The surface covered by the binder was a largely helical patch, with a short loop, near the C terminus of the target, a DauR-like transcriptional regulator protein with a helix-turn-helix domain. The binder was a nanobody, numbered here sequentially along its chain. All structures and binding outcomes were computed, not measured.

Target sequence: MTAPADHPLVSAVKPLVDAMGAELVGPELAEPDDVVLAWEGEDVIAVRLPQLSDSLDHILAALERRHGMPLAGLDRKAKQSVVRSLEARGAFAVRHGVETVAGALGVSRFTVYNYLNREHAAKGE

Starting nanobody: QVQLVETGGGLVQPGGSLKLSCAASGSSLINYLVGWYRQAPGKQRELVATMFGTVVIISEDSVKGRFTISRDNAKNTVYLQMNSLKPEDTAVYYCNAELDEDGPKNYWGQGTQVTVSS

Backbone model:
Amino acid sequence: MTAPADHPLVSAVKPLVDAMGAELVGPELAEPDDVVLAWEGEDVIAVRLPQLSDSLDHILAALERRHGMPLAGLDRKAKQSVVRSLEARGAFAVRHGVETVAGALGVSRFTVYNYLNREHAAKGE
Amino acid sequence: QVQLVETGGGLVQPGGSLKLSCAASGSSLINYLVGWYRQAPGKQRELVATMFGTVVIISEDSVKGRFTISRDNAKNTVYLQMNSLKPEDTAVYYCNAELDEDGPKNYWGQGTQVTVSS
């Protein structure tokens, strides 16, 4: 890595980048969705934001921590509540989101879709 | 056992529209997870849209707002309405029906070619 690790800007942002799960990349390697940071008119470093799928795993772990147990061990009502919460956060727009959630809940993809159908029906009563 | 036949593909200019149909026979699709996939030359087959019951998931950001999946249970048919077509939408489009009774079972159509070209 030839990044200017001792540059003041890099040092200043590194704690934030680490806390949010992002990645520092050289400005010459920046892609259109990366955030390029400049210092006195010169590009210094780029920040690559985490993929939403990485955030989904983090959200699932936080839900397990909140419930004090693996999500697969929750009863049906609690699993439906988790699916409702995850839908509101956009989990099912993520590539493989349904598969990831089904795996964490210990249910089939069909069960996840059934929970989603029940939530949609409840809203349109 | 369900058999799936796609129709509605063809050559269309950029900005045009097509409606793909997937007619099922042998079994009702009402309890199936149905979906449309596409495969461009040299690329992996990818999910475009899926539907189970009233829940619809559009898998590709590039097609959101342009493509709509729907079904007509009386005709045992699934549709993909494609609007504002772009050259990058060129692919073979496949209908899929999945049922999980004694393990997952997947049924595929033969595919229909969509070509978006001036």

The starting nanobody, the first running best, could not be placed reliably on the target.

## Variant 1: L33Q/E98L

Neither L33 in CDR1 nor E98 in CDR3 had assignable contacts. When introduced into this binder, L33Q/E98L impaired predicted binding. The placement remained uncertain, so contacts offered no explanation.

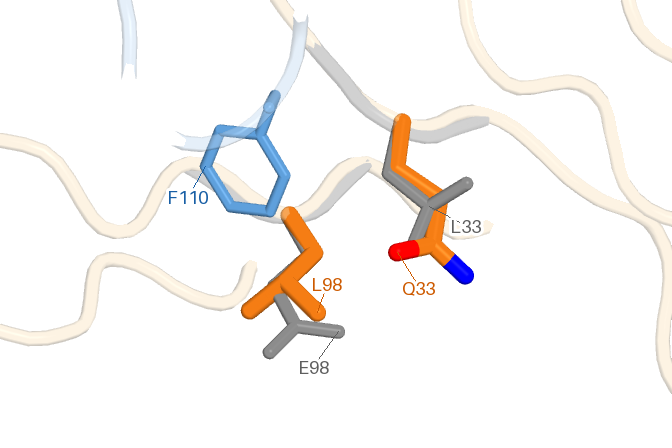
L33Q/E98L near target F110, with the old binder laid onto the new pose (old side chains gray, new orange, target residues blue). Here and below, any dashes link polar atoms that lie close in one sampled model; the text follows the consensus of the predictions, so the two can differ.

## Variant 2: I57L/S59H

I57 and S59, both in CDR2, also lacked known partners. When I57L/S59H was introduced into the running best, predicted binding improved greatly, and the pair was carried forward. A defined pose emerged: L57 rested against target F92 and Y113, while H59 grazed target A93, V94, R95, V98 and Y113. Leucine's shape may have suited the aromatic pair, and histidine reached farther than serine could, but neither change was tested alone.

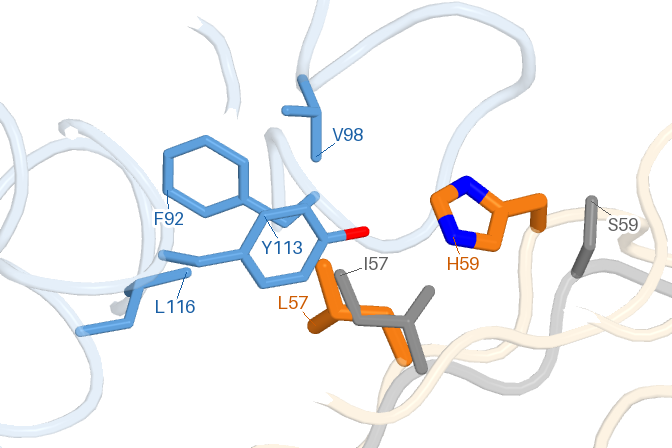
I57L/S59H with target F92, V98, Y113 and L116.

## Variant 3: E98D/L99A

In CDR3, E98 formed a salt bridge with target R109 and lay against target F110, which L99 only brushed. Compared with the running best, E98D/L99A came out negative for computed binding. The shorter side chains kept the same contacts, including the salt bridge, leaving the decline unexplained.

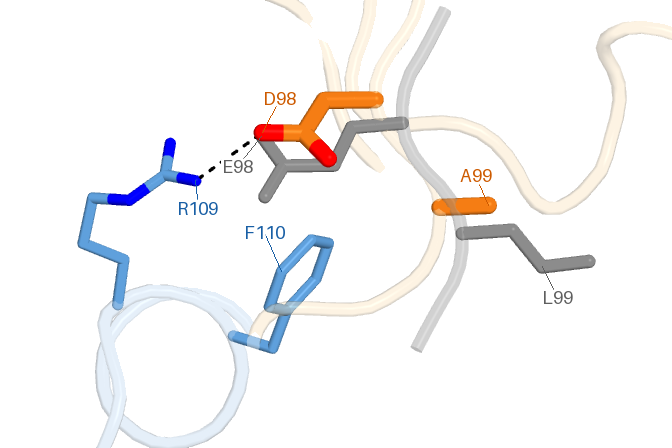
E98D/L99A with target R109 and F110.

## Variant 4: T50I

T50 in CDR2 sat against target Y113 and hydrogen-bonded to it. In this binder, T50I severely impaired predicted binding. I50, lacking a hydroxyl, lost the hydrogen bond and only skimmed the tyrosine. A salt bridge between binder E46 and target R95 also disappeared. Threonine's small size and polar group probably both suited this spot.

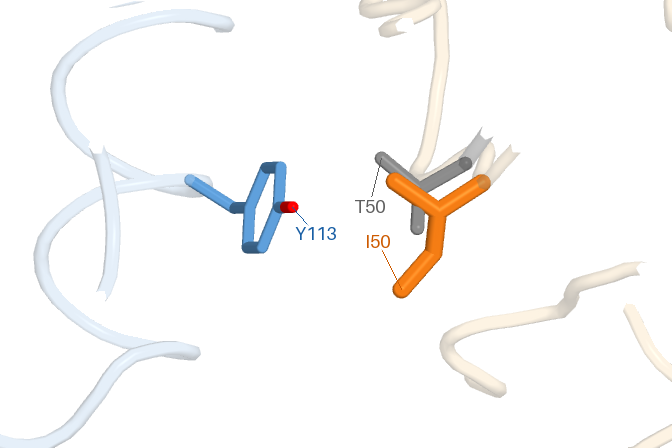
T50I with target Y113.

## Variant 5: L33E/E98D

L33 nestled against target F110 and Y113, while E98 contacted target R109 and F110. With L33E/E98D in the running best, predicted binding was greatly weakened and the pose became unreliable. E98D had retained a pose in variant 3, so a charge at 33, beside two aromatic rings, was the likelier cause.

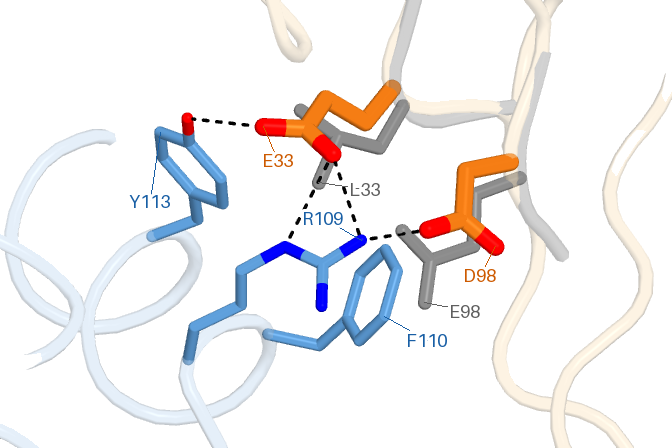
L33E/E98D with target R109, F110 and Y113.

## Variant 6: G53R/I58V

In CDR2, G53 lightly touched target N117, and I58 brushed target F92 and A93. Against the running best, the computed outcome of G53R/I58V was negative. R53 lay against N117, and V58 kept the light contacts. Binder F52 gained contact with target N114 but lost its backbone hydrogen bond to N117, possibly the costlier event.

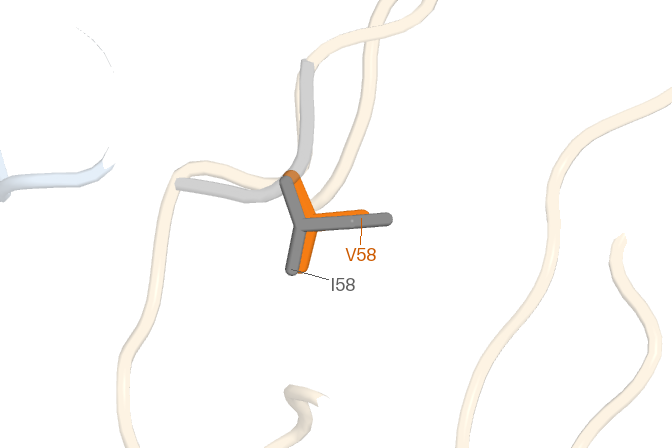
I58V, with no target residue close enough to be drawn.

## Variant 7: G53S

G53, with its faint contact to target N117, was next changed alone. Introducing G53S into this binder impaired predicted binding. S53 hydrogen-bonded to N117, but the bond from the binder's F52 backbone was again lost. The new bond apparently did not compensate for the old one.

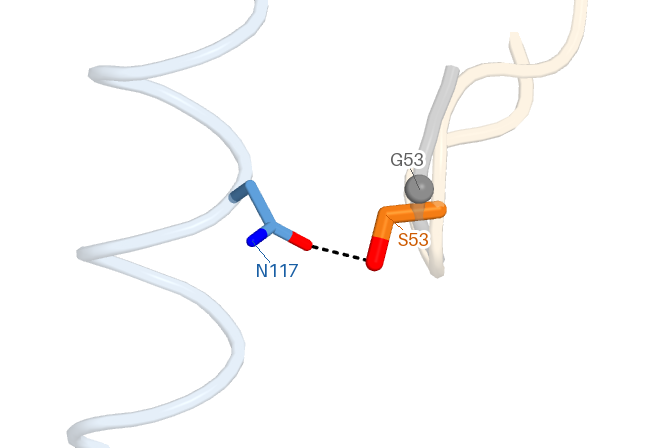
G53S with target N117.

## Variant 8: T54I

T54 in CDR2 hydrogen-bonded to target N117 through both backbone and side chain. When T54I entered the running best, predicted binding improved, and the change was kept. I54 preserved the backbone bond and settled against target H120 and A121. Nonpolar contact farther along the helix seemed worth more than the hydroxyl's bond.

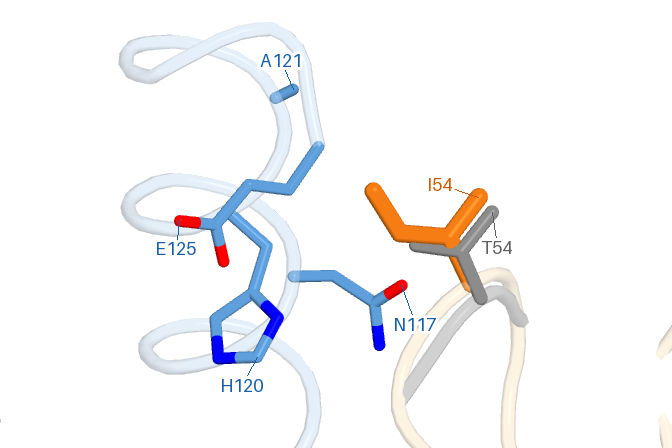
T54I with target N117, H120, A121 and E125.

## Variant 9: E98R/D100A

E98 paired with target R109, and both E98 and its CDR3 neighbor D100 leaned on target F110. Relative to the running best, E98R/D100A was strongly negative for computed binding. No dependable pose remained. Removing two acids and placing a positive charge near R109 plausibly turned attraction into repulsion, although the two changes could not be separated.

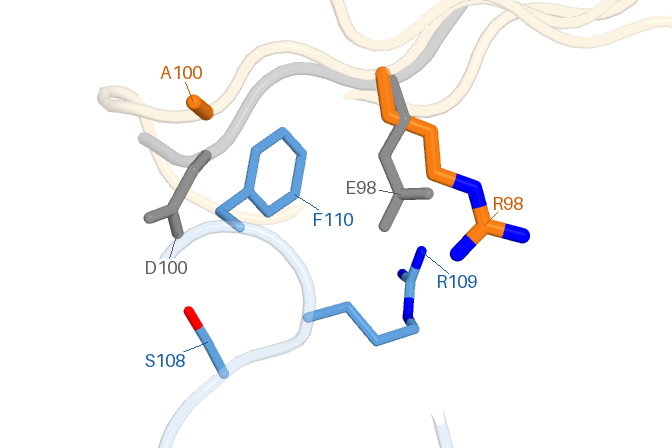
E98R/D100A laid onto the earlier design's pose, with target S108, R109 and F110.

## Variant 10: L57F

L57 lay against target F92 and Y113. Placed in this binder, L57F sharply impaired predicted binding. F57 kept Y113 but traded F92 for target V98 and L116. Binder F52 gained target N114, while T50 lost its hydrogen bond to Y113 and I54 lost target A121. The larger ring probably shifted the whole CDR2 loop.

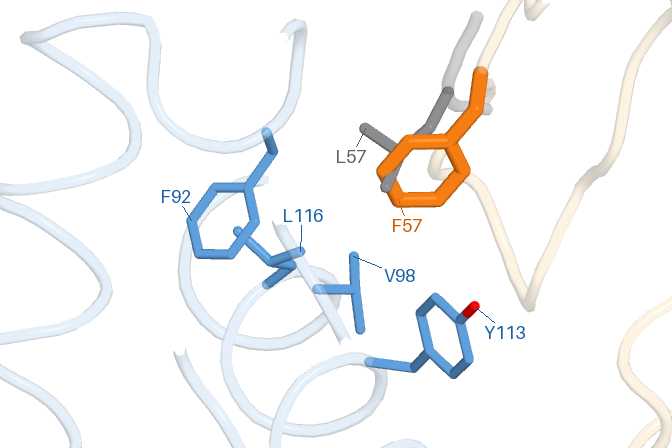
L57F with target F92, V98, Y113 and L116.

## Variant 11: I54V/H59S

I54 bonded to target N117 through its backbone and covered target H120 and A121; H59 skimmed target A93 through R95, V98 and Y113. When I54V/H59S was made in the running best, predicted binding weakened greatly. V54 retained only the backbone bond, and S59 only a faint contact with R95. Lost reach at either position, or both, was the likely cause.

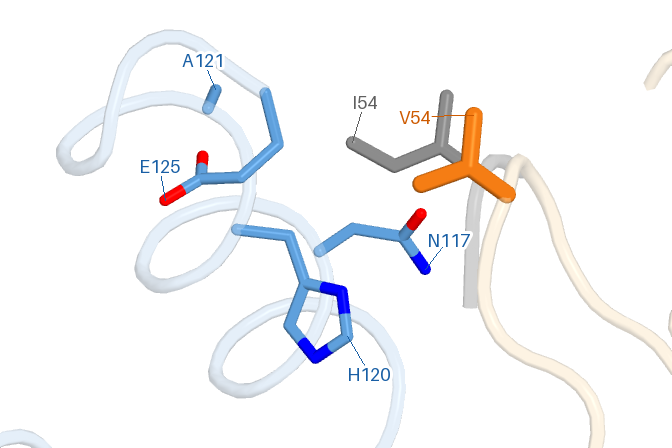
I54V with target N117, H120, A121 and E125.

## Variant 12: L33M/F52L

L33 and CDR2's F52 both pressed against target F110 and Y113, and the F52 backbone bonded to target N117. Set against the running best, L33M/F52L was strongly negative for computed binding. M33 kept both partners, whereas L52 kept Y113 and the bond but lost F110. Binder V55 gained a backbone hydrogen bond to N117. The missing ring at 52 was a plausible cause, though methionine may have contributed.

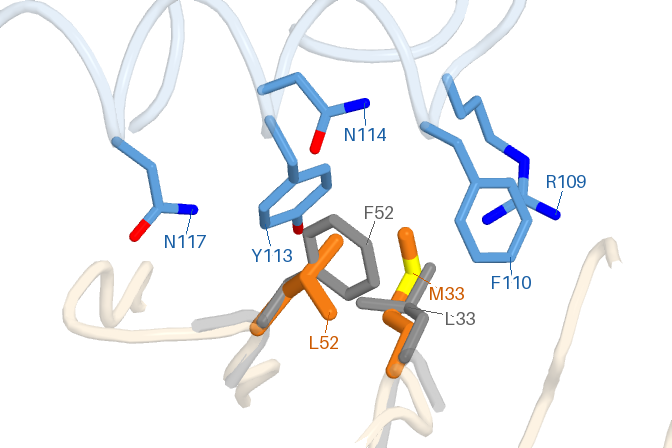
L33M/F52L with target R109, F110, Y113, N114 and N117.

## Variant 13: I30R/G53L

I30 in CDR1 had no persistent target contact, and G53 grazed target N117. In this binder, I30R/G53L had essentially no effect on predicted binding and was not kept. R30 found no steady partner, L53 rested against N117, and binder V55 gained a backbone bond to N117. Unlike in variants 6 and 7, the F52 backbone bond survived, perhaps explaining why a side chain at 53 was tolerated here.

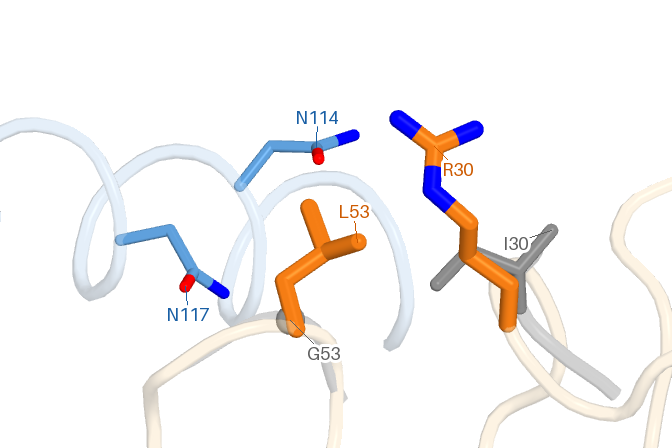
I30R/G53L with target N114 and N117.

## Variant 14: H59E/D100I

H59 lightly contacted the target around V94 and R95, along with Y113, and D100 lay against target F110. With H59E/D100I introduced into the running best, predicted binding fell steeply. The binder could no longer be placed reliably, so contacts could not show which change was responsible.

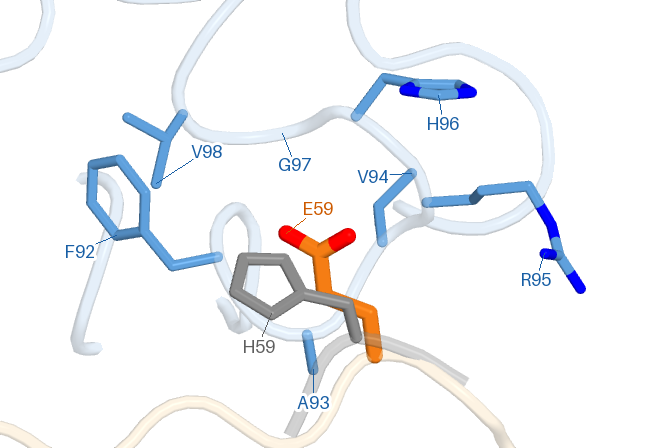
H59E with target F92 through V98.

## Variant 15: L33T/D100N

L33 contacted target F110 and Y113, and D100 shared F110. Versus the running best, the computed outcome of L33T/D100N was strongly negative. The pose again became uncertain. Less nonpolar surface at 33, or loss of an acid in the vicinity of target R109, may have been responsible.

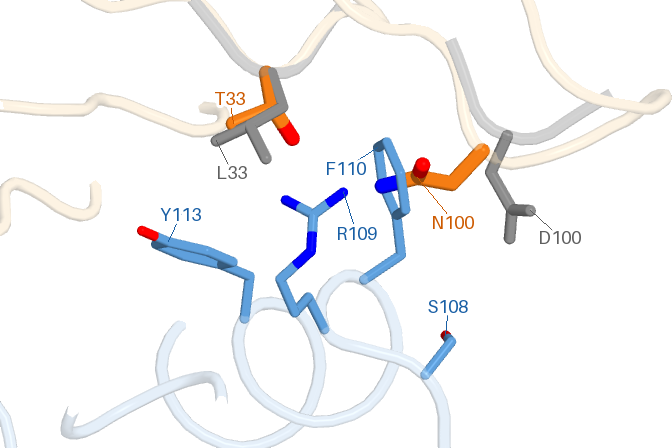
L33T/D100N laid onto the earlier design's pose, with target S108, R109, F110 and Y113.

## Variant 16: S28T/V56S

Neither S28 in CDR1 nor V56 in CDR2 touched the target consistently. When introduced into this binder, S28T/V56S improved predicted binding and was carried forward. The new residues made no steady contacts either, so the interface did not explain the gain.

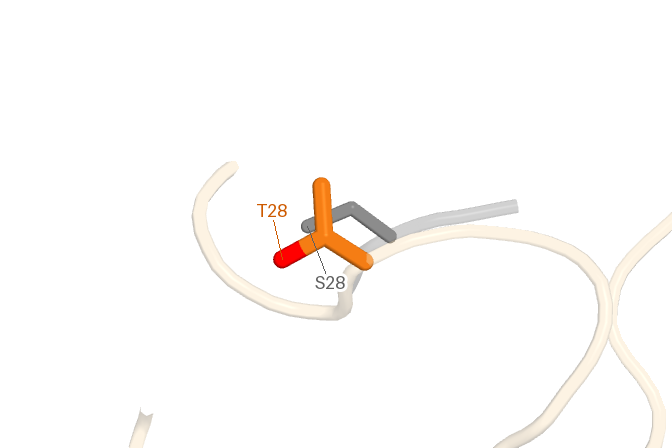
S28T, with no target residue close enough to be drawn.

## The overall best

Variant 16, carrying S28T/T54I/V56S/I57L/S59H, was the best design. It had a confidently modelled interface and far better predicted binding than the start.

Final nanobody: QVQLVETGGGLVQPGGSLKLSCAASGSTLINYLVGWYRQAPGKQRELVATMFGIVSLIHEDSVKGRFTISRDNAKNTVYLQMNSLKPEDTAVYYCNAELDEDGPKNYWGQGTQVTVSS

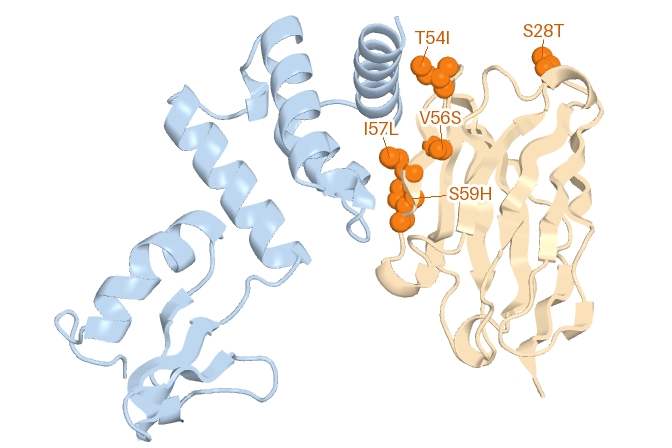
The final complex, with the target pale blue, the binder pale orange and side chains that differ from the start as orange spheres.

## What this target wants

The predictions favored nonpolar cover for the target's aromatic residues: binder L33 and F52 on F110 and Y113, and binder L57 on F92 and Y113. They also favored a small hydroxyl-bearing side chain, threonine, at binder position 50 to bond with Y113. Farther along the helix, target N117 took backbone hydrogen bonds from binder F52 and I54, with I54 reaching target H120 and A121 and binder V55 covering target L116, N117 and H120. In CDR3, the favored residues were acidic: E98 paired with target R109 and shared F110 with D100. Binder H59 accompanied the largest gain, though its own share was never isolated.

Among single changes, the predictions disfavored isoleucine at binder position 50, phenylalanine at 57, and serine at 53, which cost the F52 backbone bond. On the less certain evidence of paired changes, they also argued against polar residues at 33, losing the ring at 52, shortening 54 and 59, and removing the acids at 98 and 100.